Editing a nanobody against a barstar domain protein from Catonella

The site on this target, a barstar (barnase inhibitor) domain-containing protein from Catonella, mixed acidic side chains with hydrophobic ones. A binder had to cover the nonpolar surface without stranding the neighbouring carboxylates, which are costly to take out of water unless they find new partners. The structures were computed rather than measured, as was every verdict on whether an edit raised, lowered or preserved binding.

Target sequence: MYTKYFDLKRRAVSMEEIVIDCGEMATKAMAHSYLEGVFNLEEDSITDTDTLLEYLLSIEDSTEITFEDVDLLEINLGEYGQEILDTFEQAEQSNENIKLV

Starting nanobody, a VHH of 119 residues: EVQLVESGGGLVQPGGSLRLSCAASGFSFRFYAMSWVRQAPGKGLEWVSYINHRGDTINYADSVKGRFTISRDNSKNTLYLQMNSLRAEDTASYYCARVSSYSGTLTVWGQGTLVTVSS

Co-folded model of the target and the binder:
């Protein structure tokens, strides 16, 4: 009874849904600026993948993240594009609030 | 380096079954749609099946529907093709390939694994 009520209430709460358009990350600088905008962060909050990870681990709201046109990360950013994806995966493993879909 | 390696091909009788595997490395497999493509001896490429990155959108060529099943295990970076009720016309080299969601083309290919269906 009590658990059922909390489960229903939890299901009614909106989850944050974020779509990352990989085409917006044409350069490393554009990727950082774009991600700051997506996550509503101050300028220069993301300067590398370590600072990106630090932010992602701090997320407290239930958040679903989808990558659109993911192959553009490799095309535009090469190894750094792979580092970005690895960073999101690492965050998902360590922060239960993040789900990559 | 980005790599796809197929395995599981071989000689099988008509009506038999084979399971193909495709091991992916050097990229974040879970984010990419994948396809199986085949090439019969002396013929062109024929698309066989598609699976999206989550595994919840799946398509088959009419020639294999009901007989072949595509699947993936993102925790193992592996793509599968279960082939049942095999026929002589299924004889081909089978390739797994990474699909670009941006262009719709196949951007990374394996070396292929040969499936021969013969008495």
């Amino acid at each position: 009874m009590y658990t059922k009520y909390f489960d229903l209430k939890r299901r009614a709460v909106s989850m944050e849904e974020i779509v990352i358009d990989c085409g917006e990350m044409a350069t490393k600088a554009m990727a950082h600026s774009y991600l700051e905008g997506v996550f509503n962060l101050e300028e220069d909050s993301i300067t590398d993948t370590d600072t990106l990870l630090e932010y992602l681990l701090s997320i407290e709201d239930s958040t679903e993240i989808t990558f659109e046109d993911v192959d553009l990360l490799e095309i535009n950013l090469g190894e750094y594009g792979q580092e970005i994806l690895d960073t999101f995966e690492q965050a998902e493993q360590s922060n239960e609030n993040i789900k990559l879909v | 380096e980005v790599q796809l390696v197929e395995s599981g091909g071989g000689l099988v009788q008509p009506g038999g079954s084979l399971r193909l595997s495709c091991a992916a490395s050097g990229f974040s497999f879970r984010f990419y749609a994948m396809s199986w493509v085949r090439q019969a001896p002396g013929k062109g490429l024929e698309w066989v099946s598609y699976i999206n990155h989550r595994g919840d959108t799946i398509n088959y060529a009419d020639s294999v529907k009901g007989r072949f099943t595509i699947s993936r295990d993102n925790s193992k970076n592996t793509l599968y093709l279960q082939m049942n009720s095999l026929r002589a016309e299924d004889t081909a080299s089978y390739y797994c390939a990474r699909v670009s969601s941006y262009s719709g083309t196949l951007t990374v290919w394996g070396q292929g694994t040969l499936v021969t269906v013969s008495s």

Residues were numbered sequentially along each chain, not by an antibody scheme. In the starting model, the nanobody's CDR1 loop lay across the target's Phe67, Val70, Leu85 and Leu100 and reached the helical acids Asp86, Glu89 and Glu92. CDR2 met the target's Val101, and CDR3 faced its stretch from Asp69 to Glu74. Each design was a single binder edit to the reference, meaning the best design so far, and was compared with it.

Design 1. S28T added a methyl group to Ser28 in CDR1, which had rested against the target's Leu85 and hydrogen-bonded to its Asp86 and Glu89. Computed binding went down sharply, and the starting sequence remained the reference. Thr28 hydrogen-bonded to the target's Gln82 instead and only packed against Glu89. The binder's Arg30 also lost its packing on target Leu100, and Phe31 its packing on Glu89. The branched side chain probably could not present its hydroxyl to the acids as serine had.

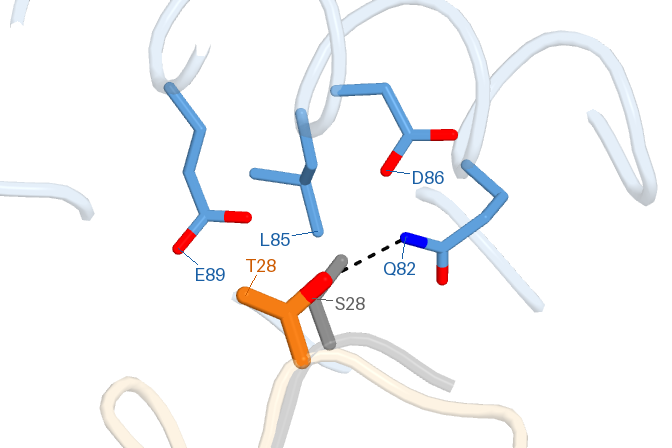
S28T beside target Gln82, Leu85, Asp86 and Glu89, with the old side chain in gray, the new one in orange and the target's residues in blue. The close-ups each come from a single predicted structure, whose polar contacts are dashed; the text goes by what most predictions agree on, which may be fewer bonds.

Design 2. S100T made the same substitution in CDR3, where Ser100 had formed a hydrogen bond with the target's Asp71. This design ranked far worse and was set aside. The model could not place it on the target with confidence, so no new contacts could be read. Since threonine retains a hydroxyl, the likely difficulty was fitting the extra methyl.

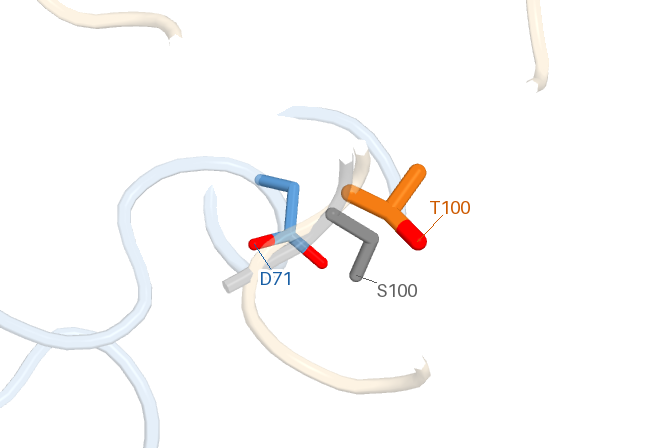
S100T shown with target Asp71.

Design 3. G26Q put a polar side chain on Gly26 of CDR1, which had only grazed the target's Gln82. Predicted binding was essentially unchanged, and the edit was not kept. Gln26 found no lasting partner on the target. The position seemed to lie at the rim of the interface, where a side chain could stay in water.

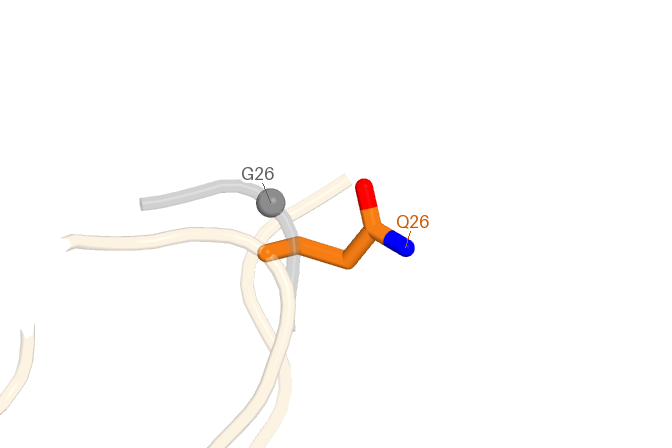
G26Q, with no target residue near enough to be drawn.

Design 4. R98D reversed the charge of Arg98 in CDR3, the salt-bridge partner of the target's Glu74. By the model, the result was much less likely to bind, and arginine stayed. No reliable bound arrangement emerged. The edit removed an ion pair and pointed a carboxylate toward an already acidic surface, so lost attraction and added repulsion may both have contributed.

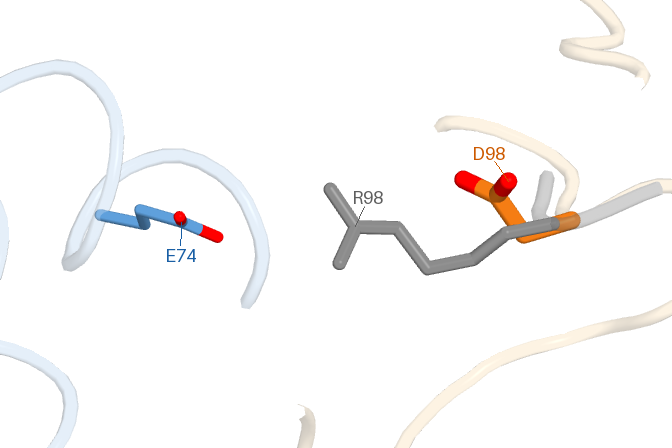
R98D shown with target Glu74.

Design 5. S28H placed an imidazole ring where the binder's Ser28 had touched target Leu85 and hydrogen-bonded to Asp86 and Glu89. The edit was predicted to strengthen binding, and this design became the reference. His28 kept the bonds to both acids, added one to the target's Gln82, and packed against Gln82, Leu85 and Glu89. Elsewhere, the binder's Ser101 gained a hydrogen bond to target Asp69, while Arg30 lost its packing on Glu89 and Tyr102 its backbone bond to Asp71. Histidine probably suited this helix face because it offered polar nitrogens and a flat packing surface in one compact group.

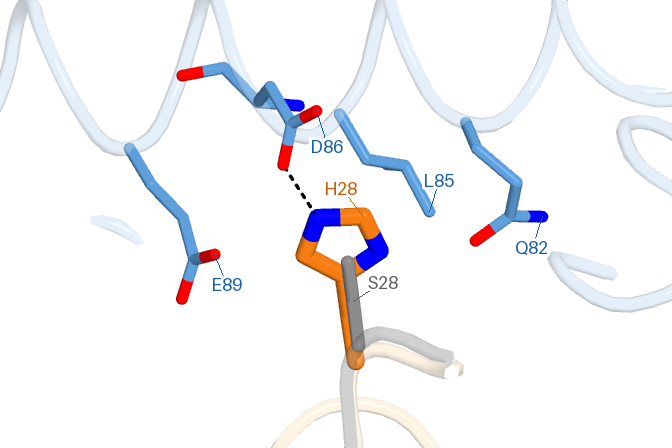
S28H among target Gln82, Leu85, Asp86 and Glu89.

Design 6. H53F exchanged His53 in CDR2 for a nonpolar ring. The histidine had hydrogen-bonded to the backbone of the target's Val101 in the starting model, but in the current reference it merely brushed that residue. The design ranked far worse and was dropped. Phe53 did pack against Val101, so the contacts did not explain the loss. Histidine's polarity may have mattered at this edge.

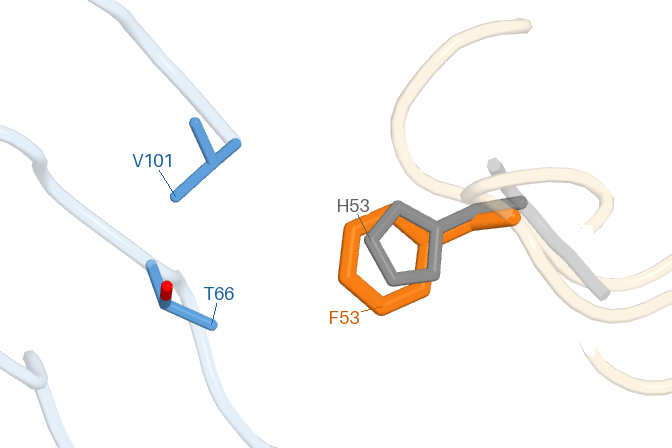
H53F near target Thr66 and Val101.

Design 7. S100Y replaced the binder's Ser100, hydrogen-bonded to target Asp71, with a large aromatic residue. Computed binding fell steeply, leaving the reference as it was. The model gave no trustworthy complex. Tyrosine carries its hydroxyl much farther from the backbone than serine does, and the ring probably had too little room so close to the target.

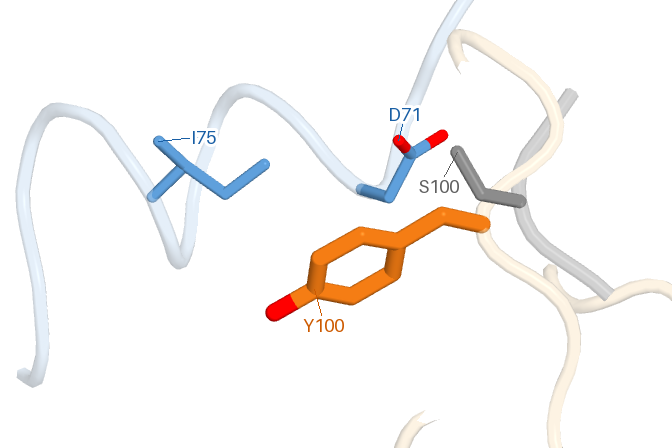
S100Y shown with target Asp71 and Ile75.

Design 8. F31L substituted an aliphatic side chain for Phe31 in CDR1, whose ring had lain against the target's Phe67, Val70, Leu85, Glu89 and Leu100. The edit was predicted to weaken binding and was not carried forward. Leu31 still touched Phe67, Val70 and Leu85 but no longer reached Glu89 or Leu100. Hydrophobic character apparently preserved part of the fit, while covering the whole patch took the broader ring.

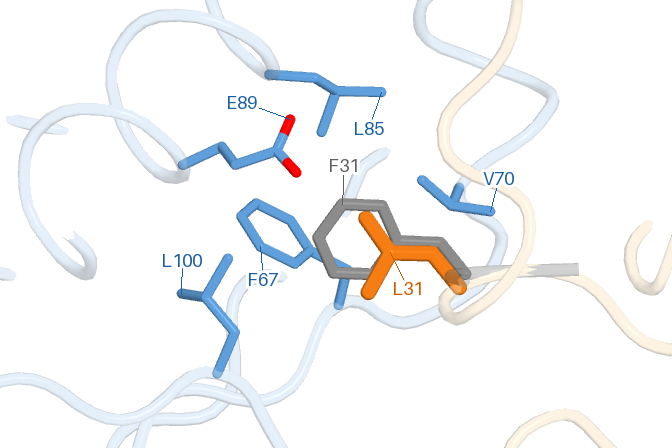
F31L against target Phe67, Val70, Leu85, Glu89 and Leu100.

Design 9. S100R introduced a positive charge in place of the binder's Ser100 and its hydrogen bond to target Asp71. This design was far less likely to bind, by the model, and serine was retained. Its placement on the target was again uncertain. A charge complementary to Asp71 was not enough. Threonine, tyrosine and arginine are all larger than serine, which suggested that space was the main constraint.

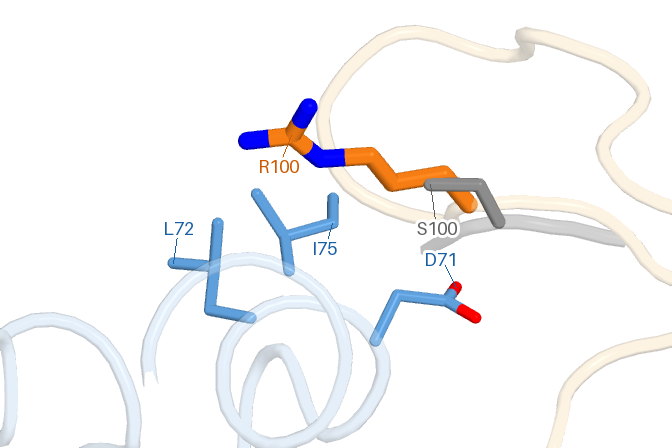
S100R shown with target Asp71, Leu72 and Ile75.

Design 10. F27Y added a hydroxyl to Phe27 in CDR1, a residue in only glancing contact with the target's Gln82. The design ranked about level with the reference and did not replace it. Tyr27 made no consistent contact with the target, and although the binder's Tyr102 regained its backbone bond to target Asp71, this brought no clear advantage. Like its neighbour at position 26, the residue appeared to contribute little directly to the interface.

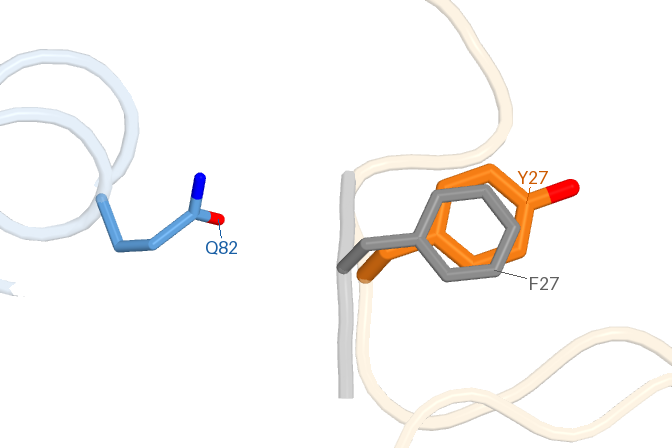
F27Y near target Gln82.

Design 11. H28Y enlarged the ring at binder position 28, where histidine had hydrogen-bonded to the target's Gln82, Asp86 and Glu89 and packed on Gln82, Leu85 and Glu89. The model predicted much weaker binding, so histidine stayed. Tyr28 packed against Leu85, Asp86 and Glu89 but hydrogen-bonded only to Asp86. The binder's Phe31 also lost touch with Glu89, and Ser101 lost its backbone bond to target Asp71. A ring alone was evidently insufficient, and the longer phenol probably could not reproduce the geometry of the imidazole nitrogens.

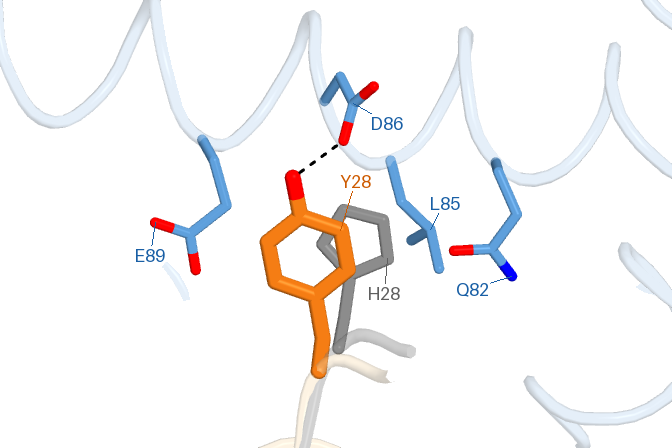
H28Y among target Gln82, Leu85, Asp86 and Glu89.

Design 12. R98Y put a neutral aromatic residue in place of the binder's Arg98, which had been paired with target Glu74. It ranked far below the reference and was discarded. The salt bridge disappeared, and Tyr98 only skimmed the target's Asp71. Packing against target Asp69 passed from the binder's Tyr102 to Ser101. Because a neutral replacement fared badly, as the acidic one had, the long, positively charged side chain itself seemed to matter.

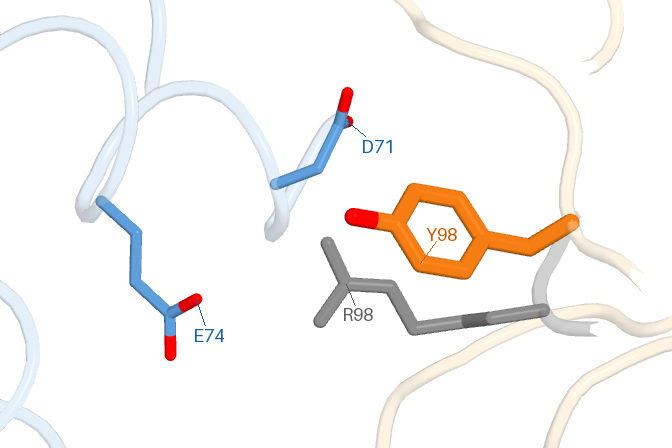
R98Y shown with target Asp71 and Glu74.

Design 13. S101P replaced Ser101 in CDR3, which had hydrogen-bonded to the target's Asp69 and Asp71 and also bonded to Asp71 through its backbone. Computed binding went up, and the design, now carrying His28 and Pro101, became the reference. Proline has neither a hydroxyl nor a backbone NH, and those bonds gave way to packing against both aspartates. The neighbouring Tyr102 of the binder recovered its backbone bond to Asp71. Proline restricts backbone rotation, so it may have held the loop in a shape that already fitted the target, repaying the lost hydrogen bonds.

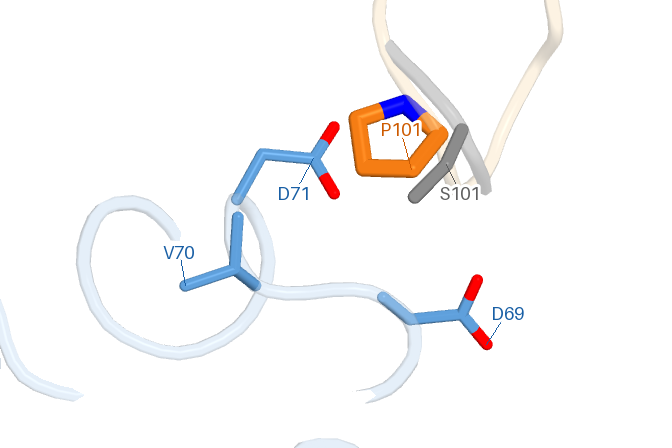
S101P beside target Asp69, Val70 and Asp71.

Design 14. Y102I exchanged Tyr102 in CDR3 for a branched aliphatic residue. The tyrosine had packed against the target's Asp69 and Leu72, with its backbone hydrogen-bonded to Asp71. The variant was much less likely to bind, by the model, and was not kept. No dependable pose was found. Isoleucine could in principle make the same backbone bond, so the loss probably came from removing the broad ring or from branching next to the main chain.

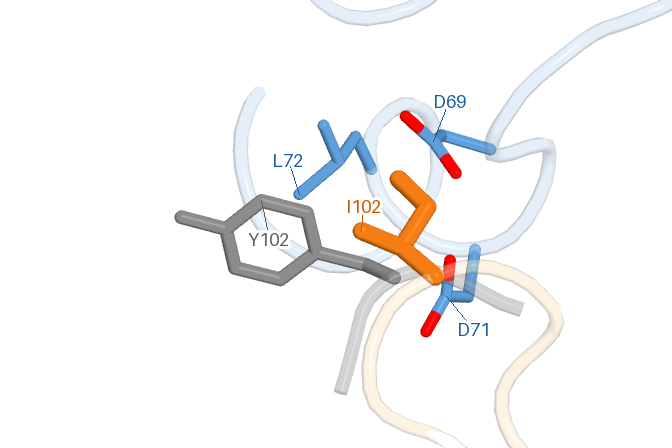
Y102I, laid onto the earlier design's pose, with target Asp69, Asp71 and Leu72.

Design 15. P101Y put a large side chain where the binder's Pro101 had nestled against target Asp69 and Asp71. Predicted binding dropped a long way, and proline remained. Tyr101 formed a backbone hydrogen bond to Asp71 but lost the packing on both aspartates. It offered neither proline's rigidity nor serine's short polar reach, which probably explained why it suited the position less well than either.

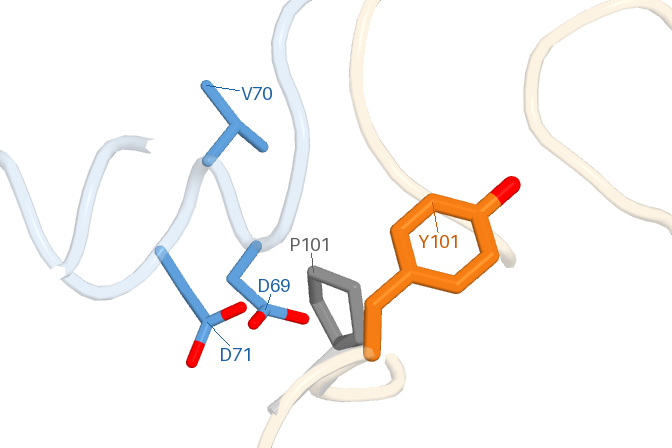
P101Y beside target Asp69, Val70 and Asp71.

Design 16. H28L made binder position 28 nonpolar, replacing the histidine that had hydrogen-bonded to the target's Gln82, Asp86 and Glu89 and packed on Gln82 and Leu85. The design ranked much worse and was set aside. Leu28 packed against Leu85 and Asp86 with no hydrogen bonds, probably shielding a carboxylate without compensating it. Of the residues tried here, only serine and histidine bonded to both Asp86 and Glu89, and those two fared best.

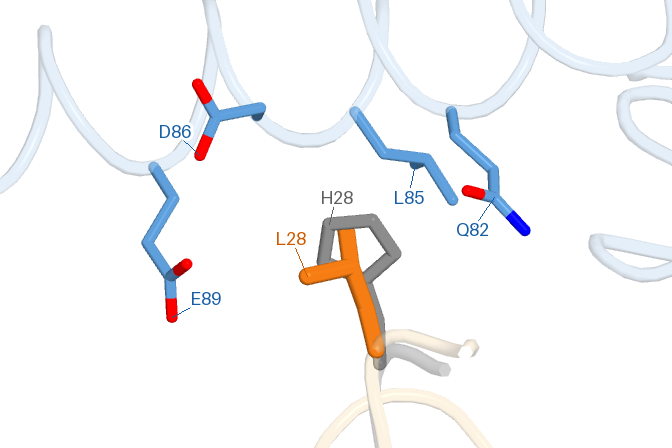
H28L among target Gln82, Leu85, Asp86 and Glu89.

Design 17. F31D placed a carboxylate at binder position 31, where phenylalanine had covered the target's Phe67, Val70, Leu85, Glu89 and Leu100. The edit was predicted to weaken binding severely and was rejected. The model could not settle on a bound arrangement. Aspartate would have left the hydrophobic patch largely unfilled and brought a like charge near Glu89, consistent with a greater loss than leucine had caused.

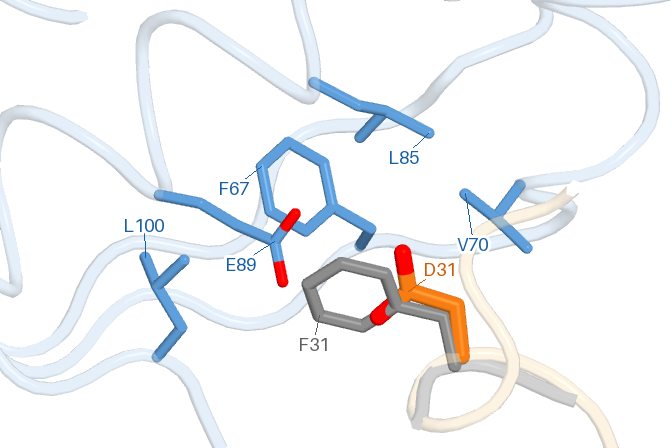
F31D, laid onto the earlier design's pose, with target Phe67, Val70, Leu85, Glu89 and Leu100.

Design 18. R30H shortened Arg30 in CDR1, which had formed salt bridges with the target's Glu89 and Glu92, packed on its Leu100 and hydrogen-bonded to that residue's backbone. Computed binding went down heavily, and the reference stood. The variant could not be positioned with confidence. Histidine is mostly uncharged at neutral pH and lacks arginine's reach, so it probably could not link the glutamates and the backbone together.

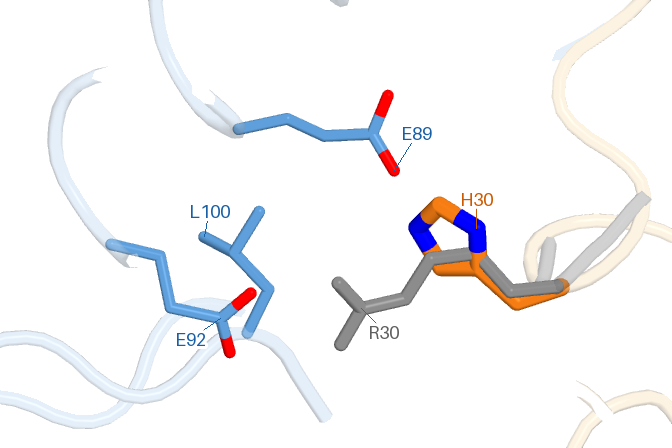
R30H, laid onto the earlier design's pose, with target Glu89, Glu92 and Leu100.

The best design overall was design 13, which combined S28H and S101P. It ranked far better than the starting nanobody, and its interface was predicted with confidence.

Final sequence: EVQLVESGGGLVQPGGSLRLSCAASGFHFRFYAMSWVRQAPGKGLEWVSYINHRGDTINYADSVKGRFTISRDNSKNTLYLQMNSLRAEDTASYYCARVSPYSGTLTVWGQGTLVTVSS

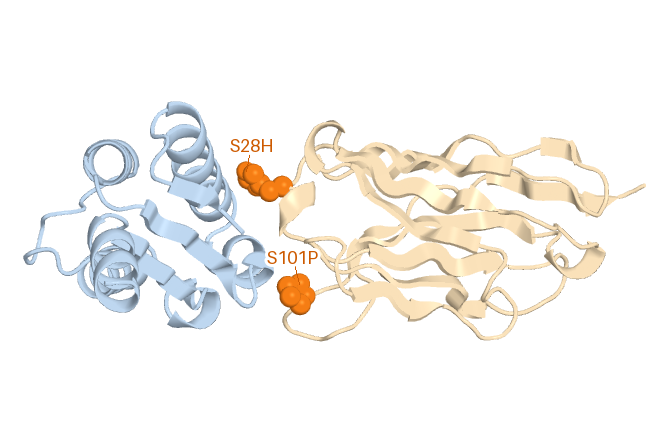
The whole final complex, with the target in pale blue, the binder in pale orange and the side chains that differ from the start as orange spheres.

In CDR1, the predictions favored a broad hydrophobic ring surrounded by partners for the target's acids. Phe31 covered the patch formed by target Phe67, Val70, Leu85 and Leu100. His28 hydrogen-bonded to the target's Gln82, Asp86 and Glu89, and Arg30 supplied the charge and length to reach Glu89, Glu92 and the Leu100 backbone. The binder's Tyr32 packed on target Val70 and Asp71 but was never varied, while the edits at rim positions 26 and 27 made little computed difference.

In CDR3, the predictions favored a positive Arg98 opposite the target's Glu74, a small Ser100 bonded to Asp71, a rigid Pro101 against Asp69 and Asp71, and an aromatic Tyr102 on Asp69 and Leu72. They argued against replacing either arginine, putting acids at binder positions 31 or 98, shrinking the rings at 31 or 102, adding bulk at 100, or using tyrosine at 101. They also disfavored phenylalanine at 53 and any residue at 28 that could not bond to both target Asp86 and Glu89. On this acidic surface, the model preferred polar groups of the right size and reach, with hydrophobic bulk placed where the target offered a nonpolar surface to meet it.